Q: What are the two sequences?

A: The target is a YbjN domain-containing protein from Exiguobacterium, possibly just one domain of it: MDQDRNSKDTNDNKVTPINQNSQPETNENGVTAVQQQYLEEFQAFLVEKGIPMEARENETHVFFMTQEKTPSGAEPMMMIVFSKTATDVELFARTITHVPDGVEDLPILNAINDFNQEFKYFRVVLDSDRDVTIASTIDLDHGFNPAAIFGHSVMMFQASDEVFAYLTKLYDQVQ

The starting minibinder has 65 residues: MRIVSEEPISDDVIGTLVAVTNPDGDEVLFFLLVEDRDDGYKYAYLYEVKDGELTLLWSERVRNR

In silico complex, binder last:
């Protein structure tokens, strides 16, 4: 092992590309076959269940989005975001609330930390713009279940209402 | 989507009824049930509610912490 251990780090090894089509093949929209199949399954699920989420895309991702109001007044942008090439999907409940400029960060971050001790499959974050978002990433390497993805989004939508209700009461107490 | 109701069914079970309005203006209803069990895990169940019947779409054991 120690003999020529550093020989594995020669610059020749670093500059010689591995001649492999190790990157997955993509279709004309830049989507791998696996992700394309999952996208089709998810869209079929939405149609079958009558769930109105419009698909949009950019160079790297396909987005399903909807925005609805919760009973306590949050209006999160619910997003389901498929990578075109990586075998994952990201879920968001964006902009649950905006923390007013006059509210100190520490009490808000402590509340968020408390929520994150309770929530297992998603996390609450305070963005740099002082918006509160819930986010999750789901690995699809071991299969895809569109009802599970939707179920996680529903859990995040319910959690958005709980987070909004708590944080907005806290805004009045900590000014 | 819209939360129609959110109720503690028992100390260990919370049920959330969610409505999604399709483009035709009809509501599609889903019921999310989350149960804490004595094994230290939470169990999530997503049902479709149609014609007064519940159809299980998905369930998962959600780990505590």
């Amino acid at each position: 092992m120690d003999q020529d251990r550093n020989s594995k780090d020669t610059n020749d090894n670093k500059v010689t590309p591995i001649n492999q089509n190790s990157q997955p093949e993509t279709n004309e929209n830049g989507v791998t076959a696996v992700q394309q199949q999952y996208l089709e399954e998810f869209q079929a699920f939405l149609v079958e269940k009558g769930i109105p989420m419009e698909a949009r895309e950019n160079e790297t991702h396909v987005f399903f989005m909807t925005q609805e109001k919760t009973p306590s007044g949050a209006e999160p942008m619910m997003m389901i975001v498929f990578s075109k090439t990586a075998t994952d999907v990201e879920l968001f409940a964006r902009t649950i609330t905006h923390v007013p400029d006059g509210v100190e960060d520490l009490p808000i971050l402590n509340a968020i930390n408390d929520f994150n001790q309770e929530f297992k499959y998603f996390r609450v974050v305070l963005d740099s713009d002082r918006d509160v978002t819930i986010a999750s990433t789901i690995d699809l390497d071991h299969g895809f279940n569109p009802a599970a993805i939707f179920g996680h989004s529903v859990m995040m939508f319910q959690a958005s209402d709980e987070v909004f209700a708590y944080l907005t009461k806290l805004y009045d107490q900590v000014q | 989507m819209r939360i129609v109701s959110e109720e503690p069914i028992s100390d260990d079970v919370i049920g959330t009824l969610v409505a999604v309005t399709n483009p035709d203006g009809d509501e599609v209803l889903f019921f999310l049930l989350v149960e804490d069990r004595d094994d230290g895990y939470k169990y999530a169940y997503l049902y479709e509610v149609k014609d007064g019947e519940l159809t299980l779409l998905w369930s998962e054991r959600v780990r505590n912490r």

Q: Where do they meet?

A: The binder's five strands lie against the target's helical stretch A147–E162, which offers nonpolar F150, V154, M155 and F157. Around it are target patches at K49–P52, T66–P71 and E118–Y121. All structures and outcomes here come from computation, with no affinity measured. Each trial makes substitutions in the template, the best binder so far.

Q: Does M1→D/N22→M weaken binding?

A: Yes, it is predicted to be weaker. The binder's terminal M1 lies against target E68, V154 and F157, and N22 on strand 2 touches target G50. The variant has no reliable pose. Aspartate may suit that greasy, partly acidic spot poorly, but either substitution could be responsible.

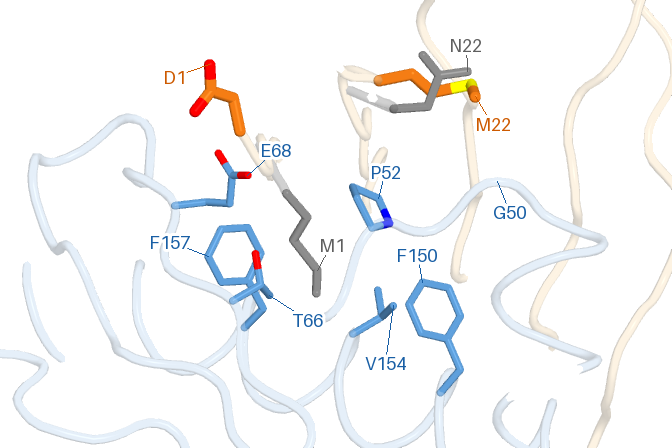
M1→D/N22→M overlaid on the earlier pose near target G50, E68 and F157, with old side chains gray, new ones orange and target residues blue. Here and below, any dashes link polar atoms that lie close in one sampled model; the text goes by what most predictions agree on, which may be fewer bonds.

Q: What's the verdict on V20→I/E48→A/V62→I?

A: No real change is predicted, though the pose is uncertain. In the template, V20 touches target I51 and P52, E48 forms a salt bridge with target K49, and V62 touches target Y121. Alanine cannot keep that bridge, but the new contacts are unknown. The template stays.

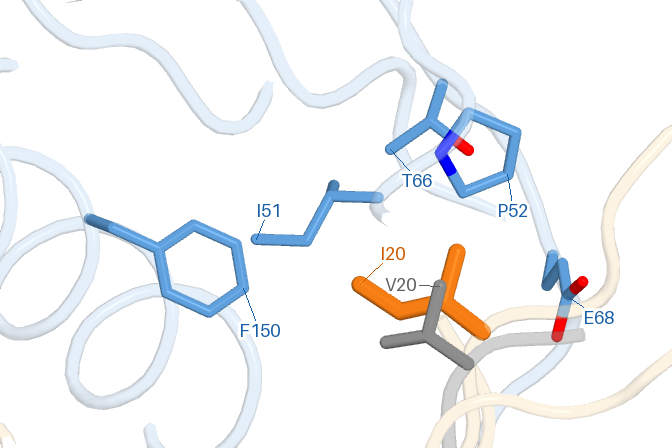
V20→I with target I51, P52 and F150.

Q: Before I order V20→F, does it hurt binding?

A: No, it is predicted to help, and becomes the template. On strand 2, phenylalanine keeps valine's contacts with target I51 and P52 and also reaches F150, probably filling nonpolar space that valine leaves open. Binder V18 gains target V154, while binder M1 loses a backbone hydrogen bond to target E68.

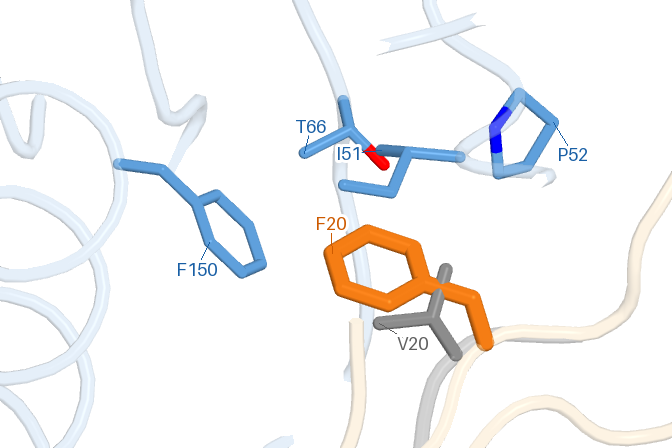
V20→F with target I51, P52, T66 and F150.

Q: Does E6→R/N22→Q/E48→H make a weaker binder?

A: No, a stronger one in the model, and all three carry forward. On strand 1, R6 gives up a hydrogen bond to target Q158 but replaces a like-charge encounter with D161 by a salt bridge to E162. The longer Q22 hydrogen-bonds to the backbone of target G50, while H48 touches target K49 without the old bridge. Binder M1 and F20 also gain contact with target T66. No single substitution can take the credit.

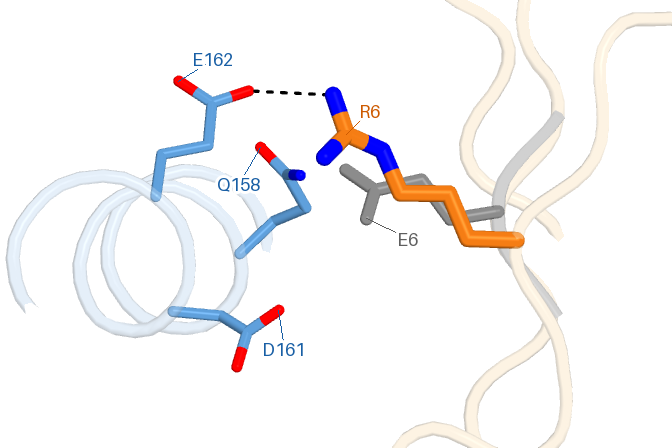
E6→R with target Q158, D161 and E162.

Q: How does T21→S/H48→E/N64→D fare?

A: Predicted binding is about the same, so the template stays. E48 on strand 4 restores the bridge to target K49. Position 21 only grazes target P52 either way, and position 64 loses a faint contact with target E118. The bridge may be worth little, or the other changes may offset it.

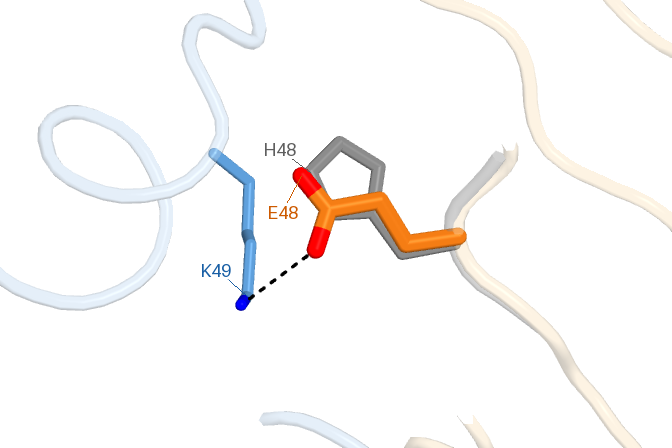
H48→E with target K49.

Q: Would T21→S/Q22→N hurt binding?

A: Yes, predicted binding suffers badly, and no dependable pose emerges. Binder T21 hardly meets target P52, whereas Q22 hydrogen-bonds to target G50. The shorter asparagine is the likelier cause, since S21 is tolerated in the previous trial, but this is an inference, and the starting design does dock with N22.

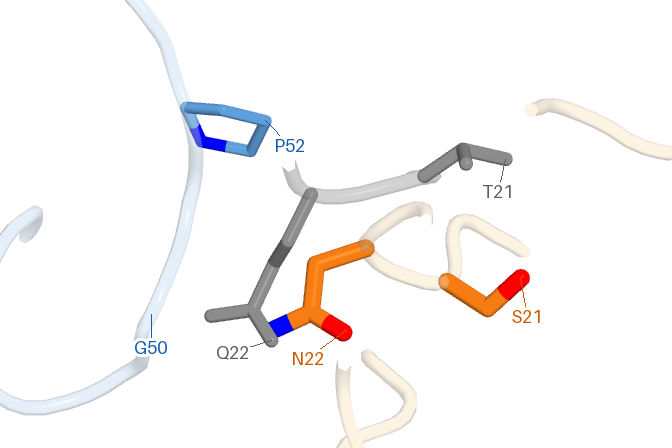
Q22→N/T21→S overlaid on the earlier pose near target G50 and P52.

Q: Does I3→M/H48→E weaken binding?

A: No, it is predicted to strengthen it, giving a new template. On strand 1, flexible M3 keeps isoleucine's contacts with target P71, F157 and D161 and adds T70. E48 regains the bridge to target K49. Binder V18 and L32 pick up target F157 and Q158 respectively, while binder M1 loses V154 and R6 loses its bridge to E162. Neither substitution is tested alone, so the gain belongs to the pair.

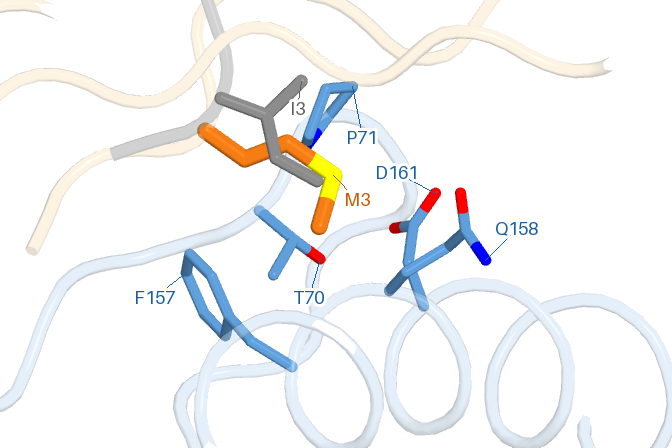
I3→M with target T70, P71, F157, Q158 and D161.

Q: What's the verdict on F30→Q/V62→W?

A: Strongly unfavorable, with much weaker predicted binding and no trustworthy pose. F30 on strand 3 covers target K49, I51 and F150, and V62 on strand 5 sits against target Y121 and M155. Glutamine may strip away nonpolar packing, tryptophan may be too bulky, or both.

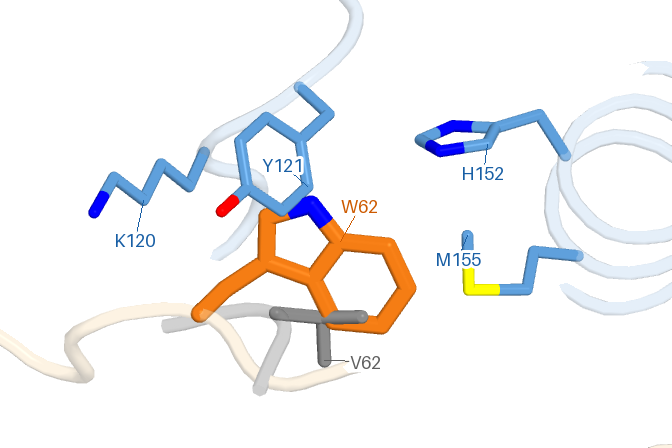
V62→W overlaid on the earlier pose near target K120, Y121, H152 and M155.

Q: Before I order R6→Q/V62→L, does it hurt?

A: No, it is essentially neutral in the prediction, and is not kept. Binder R6, now bridged to target D161, gives way to a glutamine that only brushes Q158 and D161. L62 keeps valine's contacts with target Y121 and M155. The positive charge at 6 therefore seems dispensable, unless leucine compensates.

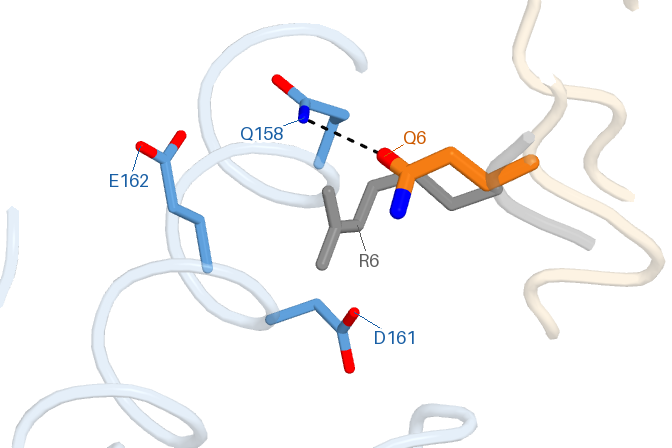
R6→Q with target Q158, D161 and E162.

Q: Does R2→Y make a weaker binder?

A: Yes, by prediction. On strand 1, both side chains touch target E68, so the contacts don't explain the loss. Arginine's charge may suit that acidic neighbor, although no salt bridge is modelled.

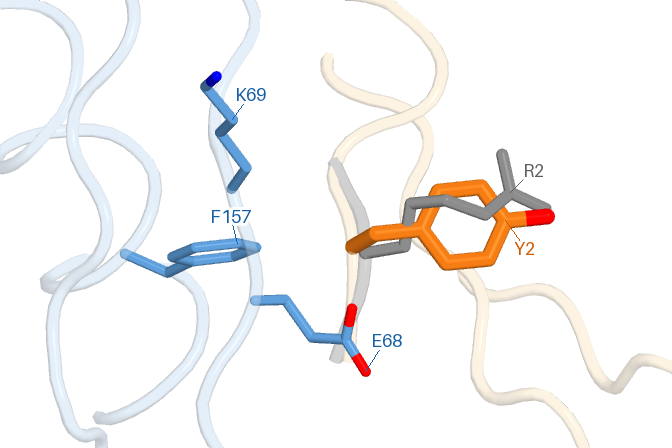
R2→Y with target E68, K69 and F157.

Q: What's the verdict on P23→F?

A: Unfavorable, with weaker predicted binding. The ring rests on target P52, which proline only skims, but binder R6 loses target E162 and binder T16 loses target Q158. Proline's rigidity may matter more to this binder loop than added contact does.

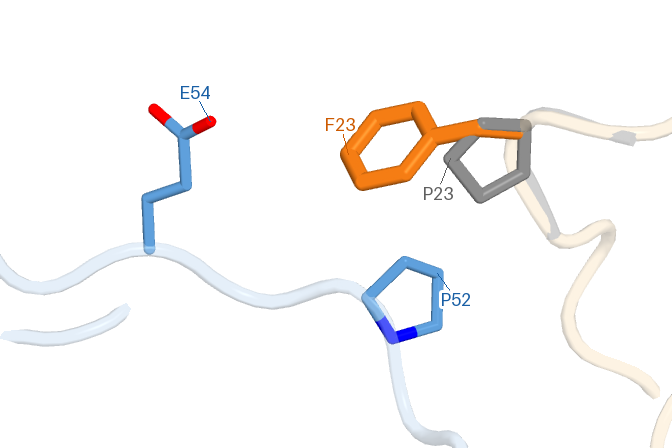
P23→F with target P52 and E54.

Q: Would L32→Y hurt binding?

A: Yes, it is expected to. On strand 3, tyrosine touches the same target residues as leucine: V154, M155 and Q158. Binder M1 and M3 gain contacts, but T16 loses its hydrogen bond to target Q158 and R6 loses target E162. The larger ring may disturb the fit along the helix.

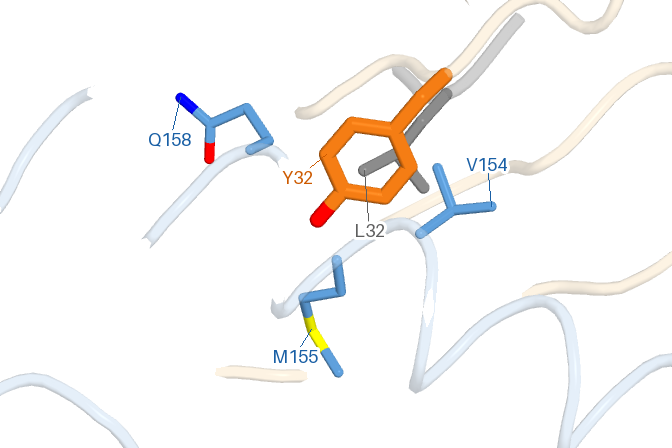
L32→Y with target V154, M155 and Q158.

Q: Does E60→Q weaken binding?

A: No, predicted binding is about unchanged, and the template stays. Both side chains hydrogen-bond from strand 5 to target H152, suggesting that this contact needs no charge.

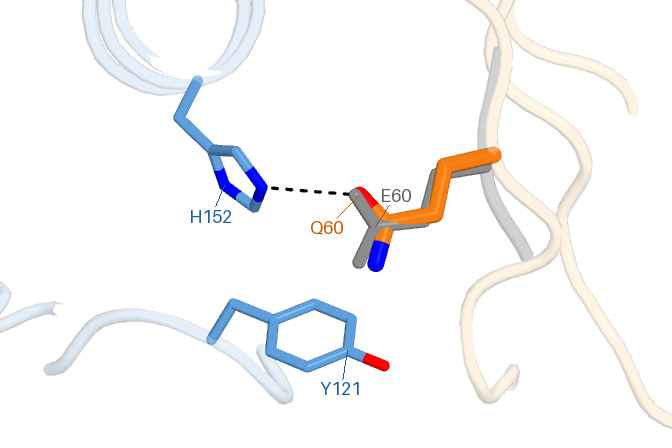
E60→Q with target Y121 and H152.

Q: What's the verdict on M1→Y?

A: Strongly unfavorable, with much weaker predicted binding. Tyrosine keeps the backbone hydrogen bond to target T66 and the contact with F157, trades M78 for F150, S153 and V154, and hydrogen-bonds to S153. However, binder V18 loses target V154 and binder F20 loses target T66. The ring may gain its contacts by displacing its neighbors.

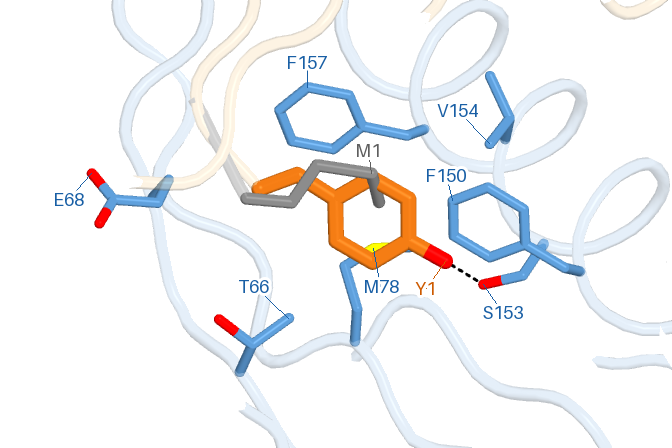
M1→Y with target T66, M78, F150, S153, V154 and F157.

Q: Before I order R2→W/R6→K, does it hurt?

A: Yes, predicted binding suffers greatly. W2 reaches beyond target E68 to T66, M78, S153 and F157, while binder M1 loses its hold on T66 and F157 and binder M3 loses T70. K6 keeps the bridge to target D161 but loses E162. Tryptophan appears to take over M1's place, though lysine's share is not isolated.

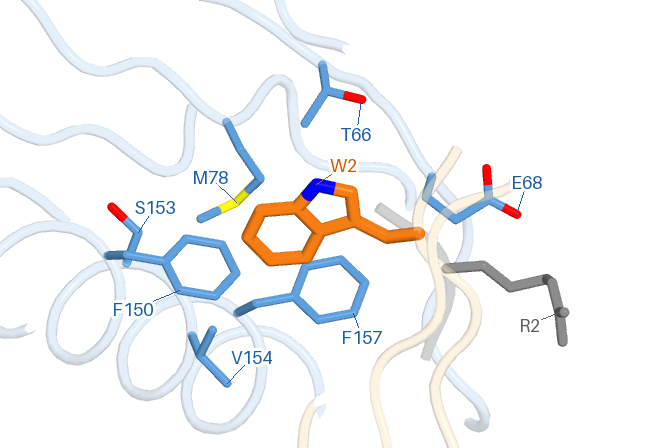
R2→W with target T66, E68, M78, S153 and F157.

Q: Does R2→L make a weaker binder?

A: Yes, in the model. Leucine still touches target E68, so again the contacts say little. Tyrosine, tryptophan and leucine all remove the positive charge, which fits an electrostatic role for binder R2.

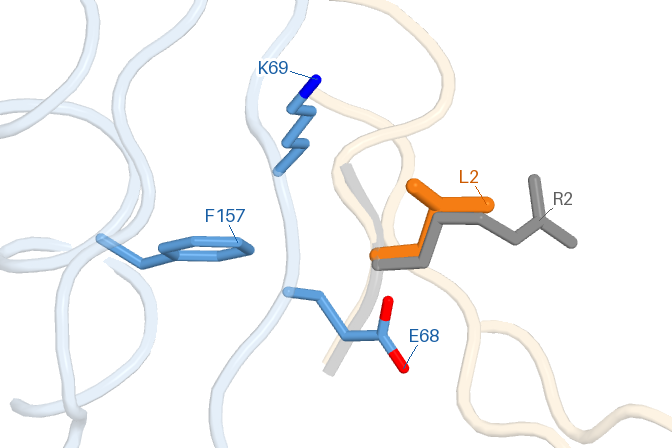
R2→L with target E68, K69 and F157.

Q: What's the verdict on M1→I/R63→Y?

A: Unfavorable, with weaker predicted binding. Branched I1 keeps target T66 and F157 but misses M78. On strand 5, R63 makes a salt bridge to target E118 and a hydrogen bond to its backbone, whereas tyrosine only grazes target K120. Either loss could matter.

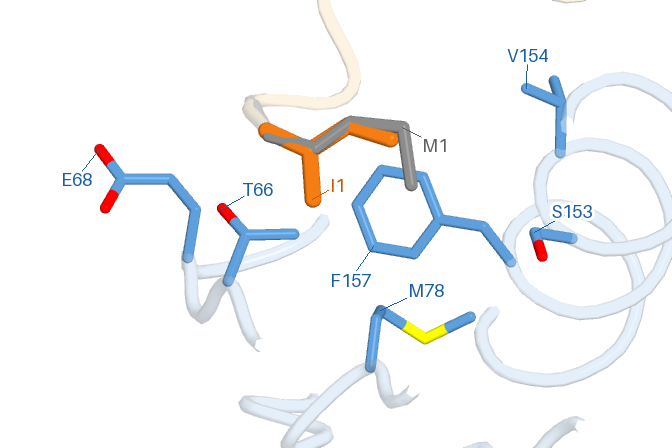
M1→I with target T66, M78 and F157.

Q: Which design comes out best?

A: The template from trial 7, which carries I3→M/E6→R/V20→F/N22→Q, with position 48 back at glutamate. It has a confident modelled interface and far better predicted binding than the start: MRMVSREPISDDVIGTLVAFTQPDGDEVLFFLLVEDRDDGYKYAYLYEVKDGELTLLWSERVRNR

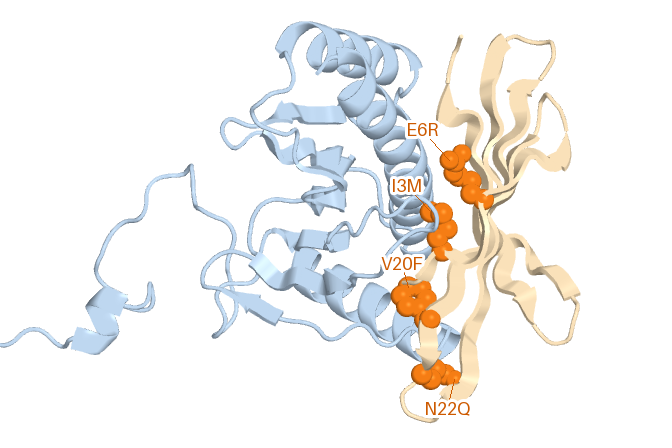
The final complex, with the target pale blue, the binder pale orange and side chains that differ from the start as orange spheres.

Q: What does this target want from a binder?

A: The predictions favor nonpolar side chains that fit without crowding. Binder F20, reaching target I51, P52 and F150, is the one gain traced to a single substitution. Binder F30, L32 and V62 extend that surface, as do the untested V18, L46 and W58. Flexible methionines suit binder positions 1 and 3, beside target F157.

Around the edge, the favored design has glutamine at 22 for the backbone of target G50, a hydrogen-bonding residue at 60 for H152, and arginines at 2 and 63 near E68 and E118. The salt bridges from binder positions 6 and 48 look less essential.

The predictions argue against tyrosine at 1 or 32, phenylalanine at 23 and uncharged hydrophobic residues at 2, and against the pairs F30→Q/V62→W and T21→S/Q22→N. Added contacts are not enough when a side chain unsettles its neighbors.